Engineer: The target is a nuclear transport factor 2 family protein from Flavobacteriaceae bacterium.

Target sequence: MKKLFLILLLIVASCQDKPIKNEAPLSGIIDQQNEKTTIVNEAPLSGIIDQQNEKTIIVEKLAQGYVDGKFEVAEAYFTEDGIHRVNDAEYTTEEIIAGYNFHSVLFDDIKHNDPWVTTMIYNNGQVFTNQWARWTGKSKITNEEHQIYFYCAWEWNGEKIIGTSCYFDTTIFESETQRYQEFLEVQLGL

Starting minibinder: RRRRRRSRARRYIILLMAIMEIAKEIKKVKKEMAESDGDDTEDYEKLLKILKKEFRINRKKMQSLM

Structure prediction before any mutation:
């Protein structure tokens, strides 16, 4: 009884909120702003997005190298002093290559499904190749399929990649690493 | 001067790479021991004991970083 009355009061208060989207002229304003924005956008964090860029094609090849368990192909493009991140963890070029190649130790049939890769060139001179995909792999130990959505930013300076920043749930990689080490202990009589 | 702190992530990767190499050496020694038909058994067993100890040490260090 009291809970139903309280719920009814909240509904009445919500219904008294003004409908803000009744600003129907926004469609016309947007159309006029589009005509006015034919002027070049010079903001430092504006620029162009180019799927056909050579850097996009290079990153797709490097991603295939990762999928094949041969991420050392990235050495041709990575600077030796490059900085690479997975979430908040930071790695050297050597460490990130070894870390990503270790995924092929844990999983069979690694794939990047539905890849979305494009290069952004900012007015401030920064260049990033952005990569979204759905990672899939089958655990070598459990035979279970896993799926992880991820994003990676590949930062360019000229013709070299000075760093990567990748964002994804690392839980299964951490748990499978533990499982692999326990499996090794049994296999090797440790 | 920029201070160089090795991250927990970097130490984790280094230890993981070491564990993988030690496991590879253990497999190699076991294969060689089997092929020797009992020759040098004491030397092989001593080497295996050292390698197994190093594996456990590195695994414990890696676990402490998690």
């Amino acid at each position: 009884m009291k809970k139903l009355f309280l719920i009814l009061l909240l509904i009445v208060a919500s219904c008294q909120d003004k409908p803000i989207k009744n600003e129907a002229p926004l469609s016309g304003i947007i159309d006029q702003q589009n005509e006015k924005t034919t002027i070049v956008n010079e903001a430092p964090l504006s620029g162009i997005i180019d799927q056909q860029n050579e850097k996009t094609i290079i990153v797709e090849k490097l991603a295939q190298g990762y999928v094949d368990g041969k991420f050392e192909v990235a050495e041709a493009y990575f600077t030796e002093d490059g900085i690479h991140r997975v979430n908040d963890a930071e790695y050297t070029t050597e460490e990130i290559i070894a870390g990503y190649n270790f995924h092929s130790v844990l999983f069979d049939d690694i794939k990047h499904n539905d890849p979305w890769v494009t290069t952004m060139i900012y007015n401030n001179g920064q260049v990033f190749t952005n990569q979204w995909a759905r990672w899939t792999g089958k655990s070598k130990i459990t035979n279970e399929e896993h799926q992880i959505y991820f994003y990676c930013a590949w930062e360019w300076n000229g013709e070299k990649i000075i760093g990567t920043s990748c964002y994804f749930d690392t839980t299964i990689f951490e748990s499978e690493t533990q499982r692999y080490q326990e499996f090794l202990e049994v296999q090797l009589g440790l | 001067r920029r201070r160089r702190r090795r991250s927990r992530a970097r130490r984790y990767i280094i230890l993981l790479m070491a564990i993988m190499e030690i496991a590879k050496e253990i497999k190699k020694v076991k294969k060689e021991m089997a092929e020797s038909d009992g020759d040098d058994t004491e030397d092989y067993e001593k080497l295996l004991k050292i390698l197994k100890k190093e594996f456990r040490i590195n695994r414990k260090k890696m676990q402490s970083l998690m």

Analyst: All structures and binding outcomes here are computed predictions that only experiments could confirm.

Engineer: What does Phe55Val do in the binder's second helix?

Analyst: It makes binding far less likely, by the model. Phe55 rests against the target's Leu184, Glu185 and Leu190, whereas the variant has no reliable placement. Valine is probably too short to cover that patch.

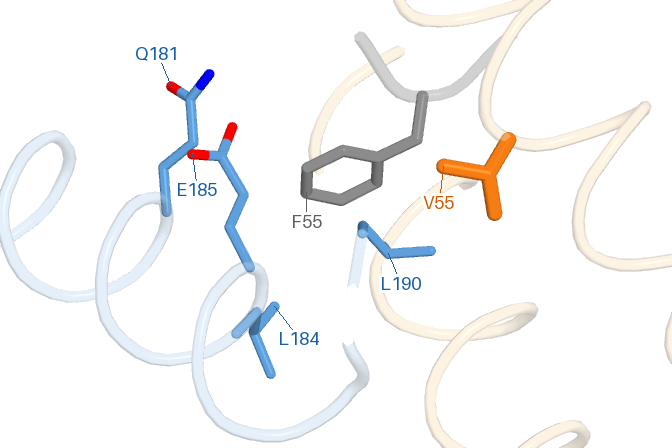
Phe55Val is shown with the old side chain gray, the new one orange, and target Gln181, Leu184, Glu185 and Leu190 blue. These views use one predicted model apiece and draw its polar contacts as dashes; some don't hold up in repeat predictions, and the text doesn't count them.

Engineer: And Phe55His with Arg59Tyr?

Analyst: The model finds this pair far less likely to bind and cannot place it confidently. Histidine is more polar than phenylalanine, while tyrosine cannot reproduce Arg59's salt bridge to target Glu185. Either could be responsible.

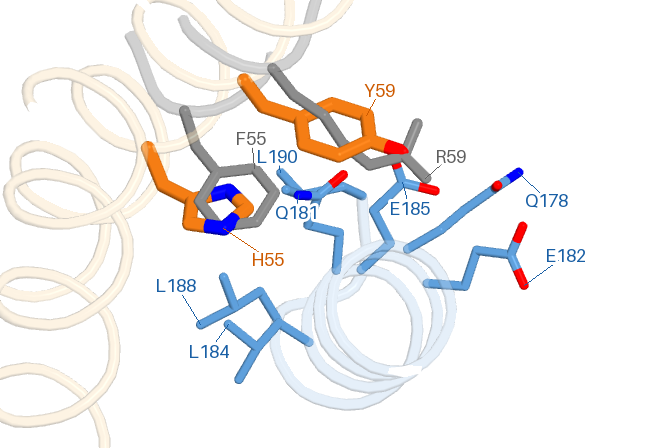
Phe55His and Arg59Tyr appear with target Gln178, Gln181, Glu182, Leu184, Glu185, Leu188 and Leu190.

Engineer: What about Ala9Gly and Ile13Leu in the first helix?

Analyst: That design is more likely to bind, by the model, and becomes the incumbent, the basis for further changes. Leu13 keeps isoleucine's contacts with target Tyr91 and Glu95 and also reaches Gly99. Gly9 only grazes the target's Ala89 and Tyr91, where alanine sat against Tyr91. Leucine's shape may fit better, but neither change is isolated.

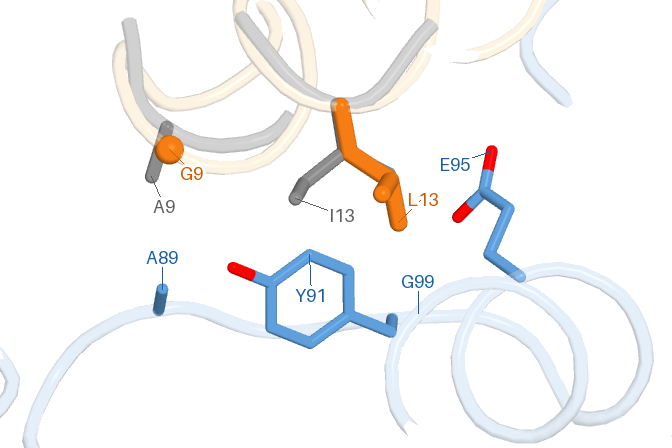
Ala9Gly and Ile13Leu appear with target Ala89, Tyr91, Glu95 and Gly99, the old binder overlaid on the new pose.

Engineer: How do Arg6Val and Ser7Met fare, in the loop before that helix?

Analyst: Binding is predicted to be less likely. Val6 skims target Asp88, Ala89 and Glu90, where arginine had no lasting partner, but Met7 loses serine's light contacts. Binder Met17 also leaves target Phe102, while binder Met66 gains target Glu174. The new hydrophobic side chains seem to find little to cover.

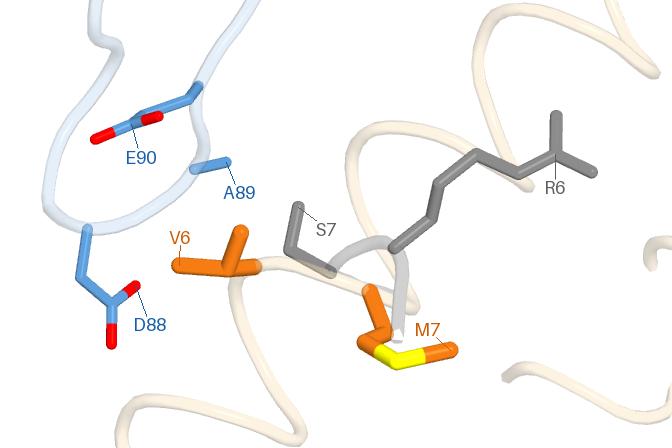
Arg6Val and Ser7Met appear with target Asp88, Ala89 and Glu90, the old binder overlaid on the new pose.

Engineer: What happens with Ala23Leu and Met66Phe?

Analyst: Modelled binding becomes far less likely, with no dependable arrangement. In the incumbent, Ala23 in the first helix brushes target Leu184 and Leu188, and the terminal Met66 lies against target Gln178. Added bulk at either site might disturb the fit.

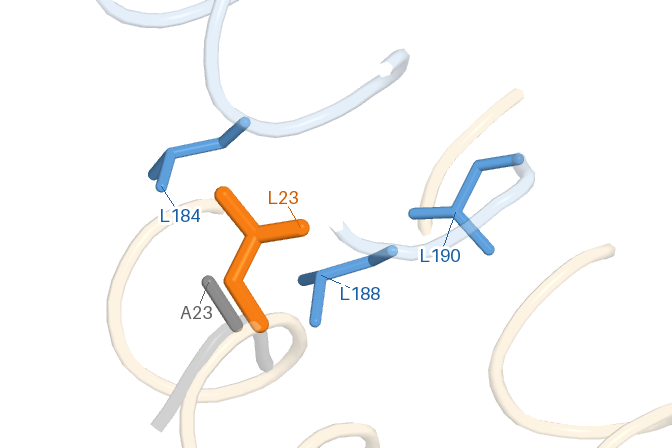
Ala23Leu is shown beside target Leu184, Leu188 and Leu190.

Engineer: And Gln63Arg, late in the second helix?

Analyst: The model rates it more likely to bind, so it joins the incumbent. Both side chains only graze target Gln178, so the contacts don't explain the gain. A positive charge may suit the target's nearby glutamates.

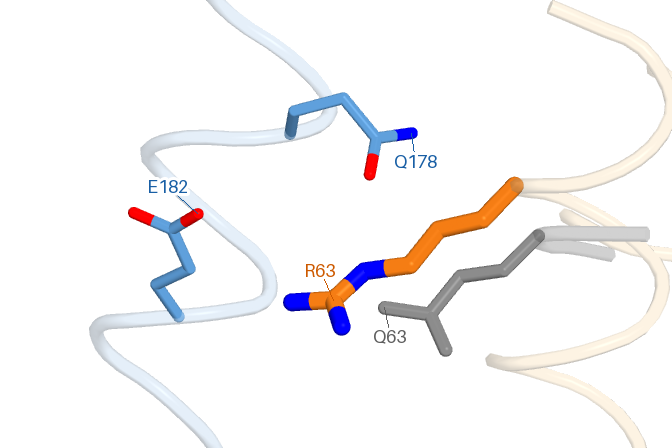
Gln63Arg is shown beside target Gln178 and Glu182.

Engineer: This step combines Tyr12His and Arg59Phe. What results?

Analyst: A design far less likely to bind, by the model, whose position is uncertain. Binder Tyr12 lies against target Glu174, while Arg59 hydrogen-bonds to target Gln178 and forms salt bridges with Glu182 and Glu185. Phenylalanine cannot supply those polar links, though the histidine may also contribute.

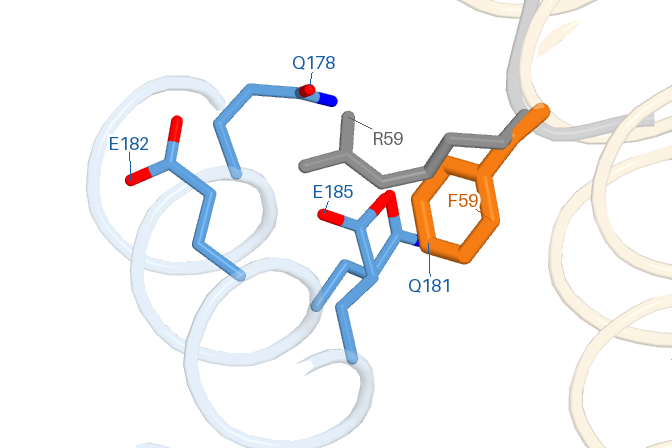
Arg59Phe appears with target Gln178, Gln181, Glu182 and Glu185, the variant overlaid on the earlier pose.

Engineer: What about Phe55Ile?

Analyst: Binding is far less likely, by the model. The incumbent's ring meets target Glu185 and Leu190, and no convincing complex emerges with isoleucine. Together with valine, this suggests that hydrophobicity alone is insufficient and that the ring's reach or flatness matters.

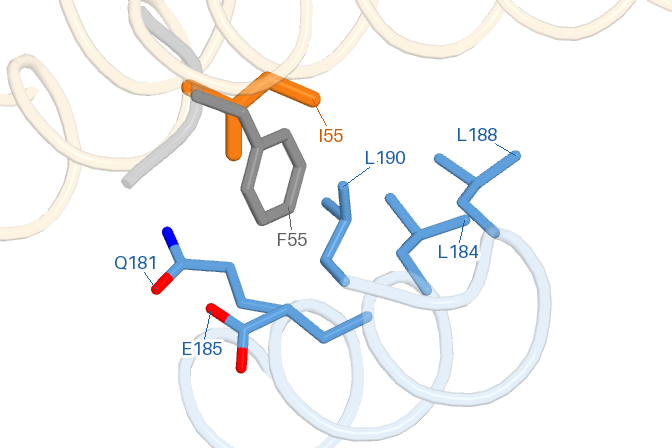
Phe55Ile is drawn among target Gln181, Leu184, Glu185, Leu188 and Leu190.

Engineer: How about Leu13His with Met62Arg?

Analyst: The prediction makes this variant far less likely to bind and leaves its placement unresolved. Leu13 covers target Tyr91, Glu95 and Gly99, and Met62, in the second helix, meets target Gln181. Both changes put polar groups where hydrophobic packing may be needed.

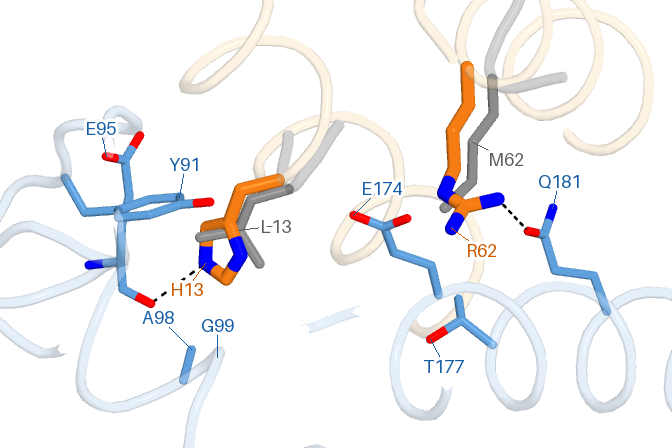
Leu13His and Met62Arg appear with target Tyr91, Glu95, Ala98, Gly99, Glu174, Thr177 and Gln181.

Engineer: And Arg10Ile with Ile26Tyr, both in the first helix?

Analyst: Together they make binding far less likely, by the model, with no trustworthy pose. Isoleucine cannot keep Arg10's salt bridge to target Glu95, and tyrosine may be too large where Ile26 meets target Leu188. Their effects cannot be separated.

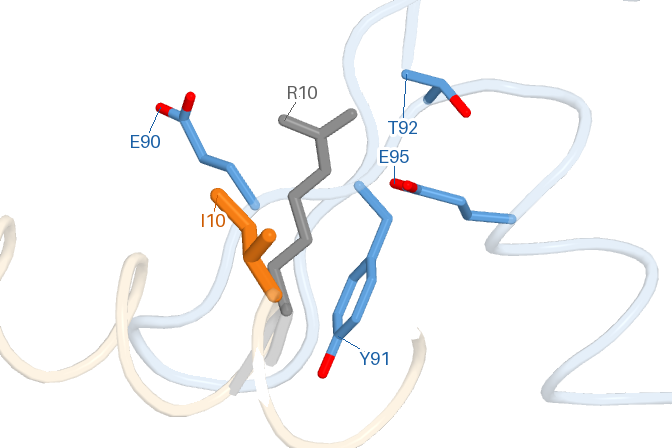
Arg10Ile appears with target Glu90, Tyr91, Thr92 and Glu95, the variant overlaid on the earlier pose.

Engineer: What does Tyr12Met do?

Analyst: It makes the design more likely to bind, by the model, and is carried forward. Methionine keeps tyrosine's contact with target Glu174. Elsewhere, binder Leu16 gains target Gln181, and binder Lys27 hydrogen-bonds to target Gln187. A slimmer, flexible side chain may let the helix settle better.

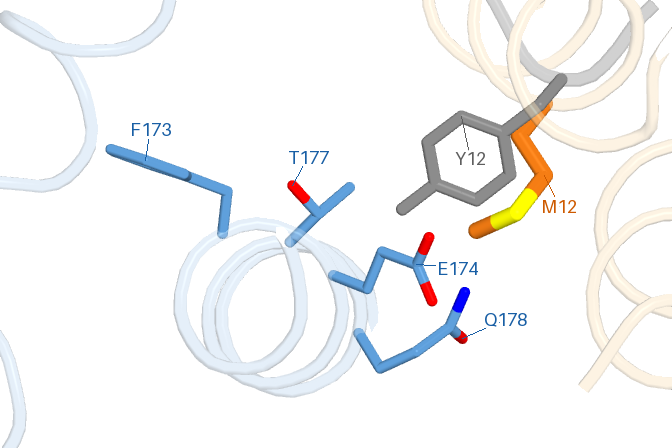
Tyr12Met is drawn with target Phe173, Glu174, Thr177 and Gln178.

Engineer: And Lys27Arg, farther along that helix?

Analyst: The model judges it less likely to bind. Lysine's hydrogen bond to target Gln187 and packing against Leu188 give way to glancing contacts with those residues and Leu184. The charge is unchanged, so arginine's broader tip may fit poorly.

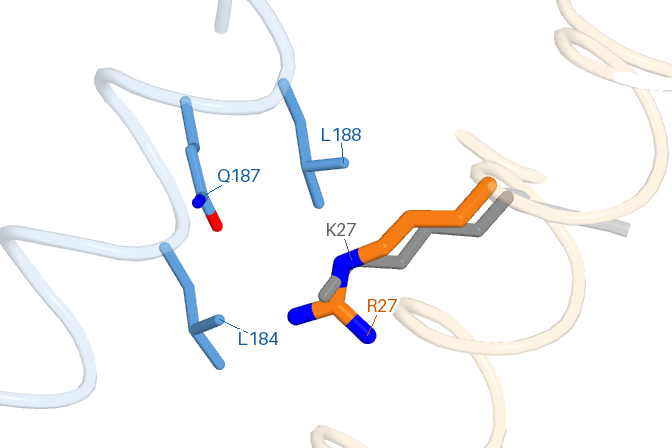
Lys27Arg is shown beside target Leu184, Gln187 and Leu188.

Engineer: What comes of Ala23Met with Met62Gly?

Analyst: Predicted binding is far less likely, and the complex is poorly defined. Methionine may crowd target Leu184 and Leu188, which alanine just brushes. Glycine removes the side chain that meets target Gln181 and could also loosen the binder's helix.

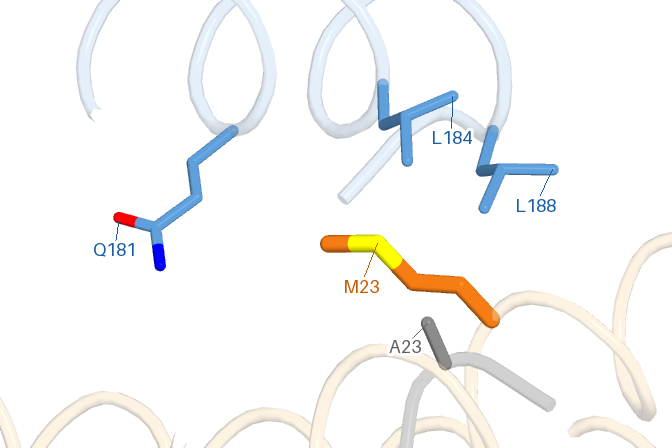
Ala23Met is drawn with target Gln181, Leu184 and Leu188.

Engineer: How does the step with Lys30Gly and Lys52Pro go?

Analyst: By the model, that variant is far less likely to bind and lacks a settled position. Lys30 hydrogen-bonds to the backbone of target Leu188, and Lys52 lies against target Leu190. Both lysines sit in helices, which glycine and proline tend to destabilize, so the fold may suffer too.

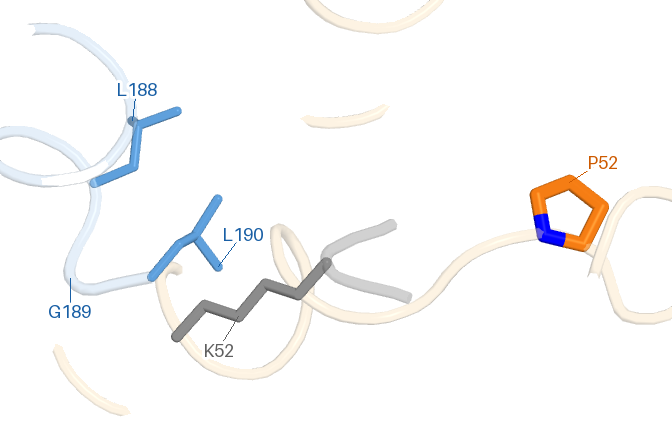
Lys52Pro appears with target Leu188, Gly189 and Leu190, the variant overlaid on the earlier pose.

Engineer: And Ala23Glu with Arg56Val?

Analyst: These leave the design far less likely to bind in the model, with no clear placement. Ala23 lightly contacts target Leu184 and Leu188, as Arg56 does target Leu190. A charge beside those leucines could be costly, as could valine's low helix preference.

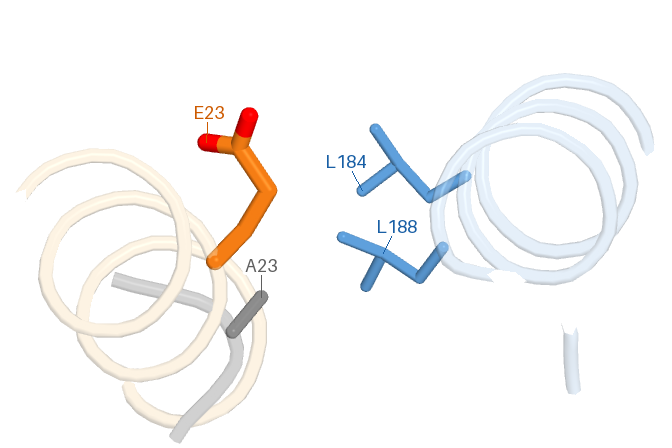
Ala23Glu is shown beside target Leu184 and Leu188.

Engineer: What about Lys27Leu with Met62Phe?

Analyst: This pair is more likely to bind, by the model, and enters the incumbent. Leu27 gives up the hydrogen bond to target Gln187 but stays against Leu188, so that bond appears dispensable. Phe62 keeps target Gln181 and adds Thr177, while binder Phe55 regains target Leu184. Broader packing may explain the gain, though neither change earns sole credit.

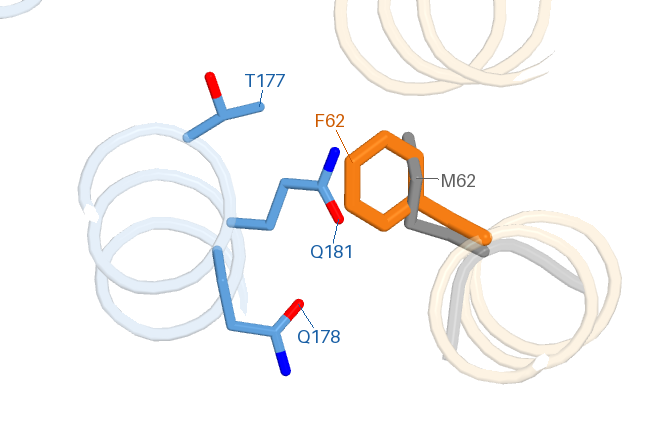
Met62Phe is drawn with target Thr177, Gln178 and Gln181.

Engineer: And Lys30Arg?

Analyst: It is about as likely to bind, by the model, so the incumbent stays. Arginine preserves lysine's hydrogen bond to the backbone of target Leu188 and adds packing there, without evident benefit.

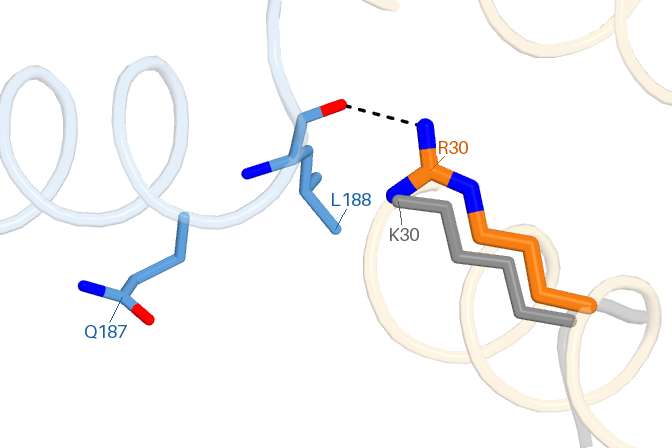
Lys30Arg is shown beside target Gln187 and Leu188.

Engineer: Which design is best overall?

Analyst: The one carrying Ala9Gly, Tyr12Met, Ile13Leu, Lys27Leu, Met62Phe and Gln63Arg. By the model, it is far more likely to bind than the starting design, with a confidently predicted interface.

Final sequence: RRRRRRSRGRRMLILLMAIMEIAKEILKVKKEMAESDGDDTEDYEKLLKILKKEFRINRKKFRSLM

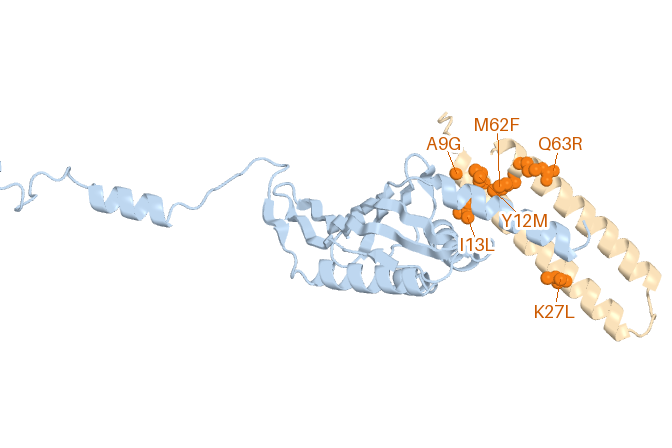
The whole final complex shows the target in pale blue, the binder in pale orange, and side chains differing from the start as orange spheres.

Engineer: What does this target want from a binder?

Analyst: The predictions favor hydrophobic side chains along the first helix: Met12 against target Glu174, Leu13 against target Tyr91 and Gly99, Leu16 and Met20 against target Phe102, and Ile26 and Leu27 against target Leu188. On the second helix they favor aromatic rings, with Phe55 over the target's terminal leucines and Phe62 over its Thr177 and Gln181.

They also favor positive charges, with Arg10 facing target Glu95, Arg59 and Arg63 facing target Glu185, and lysine or arginine at binder position 30 reaching the target's backbone.

The clearest thing to avoid is a smaller, branched residue at binder position 55, and arginine at 27 is also disfavored. Paired changes argue more tentatively against enlarging Ala23, making position 59 aromatic, putting polar groups at 13 and 62, or placing glycine at 30 or 62 and proline at 52.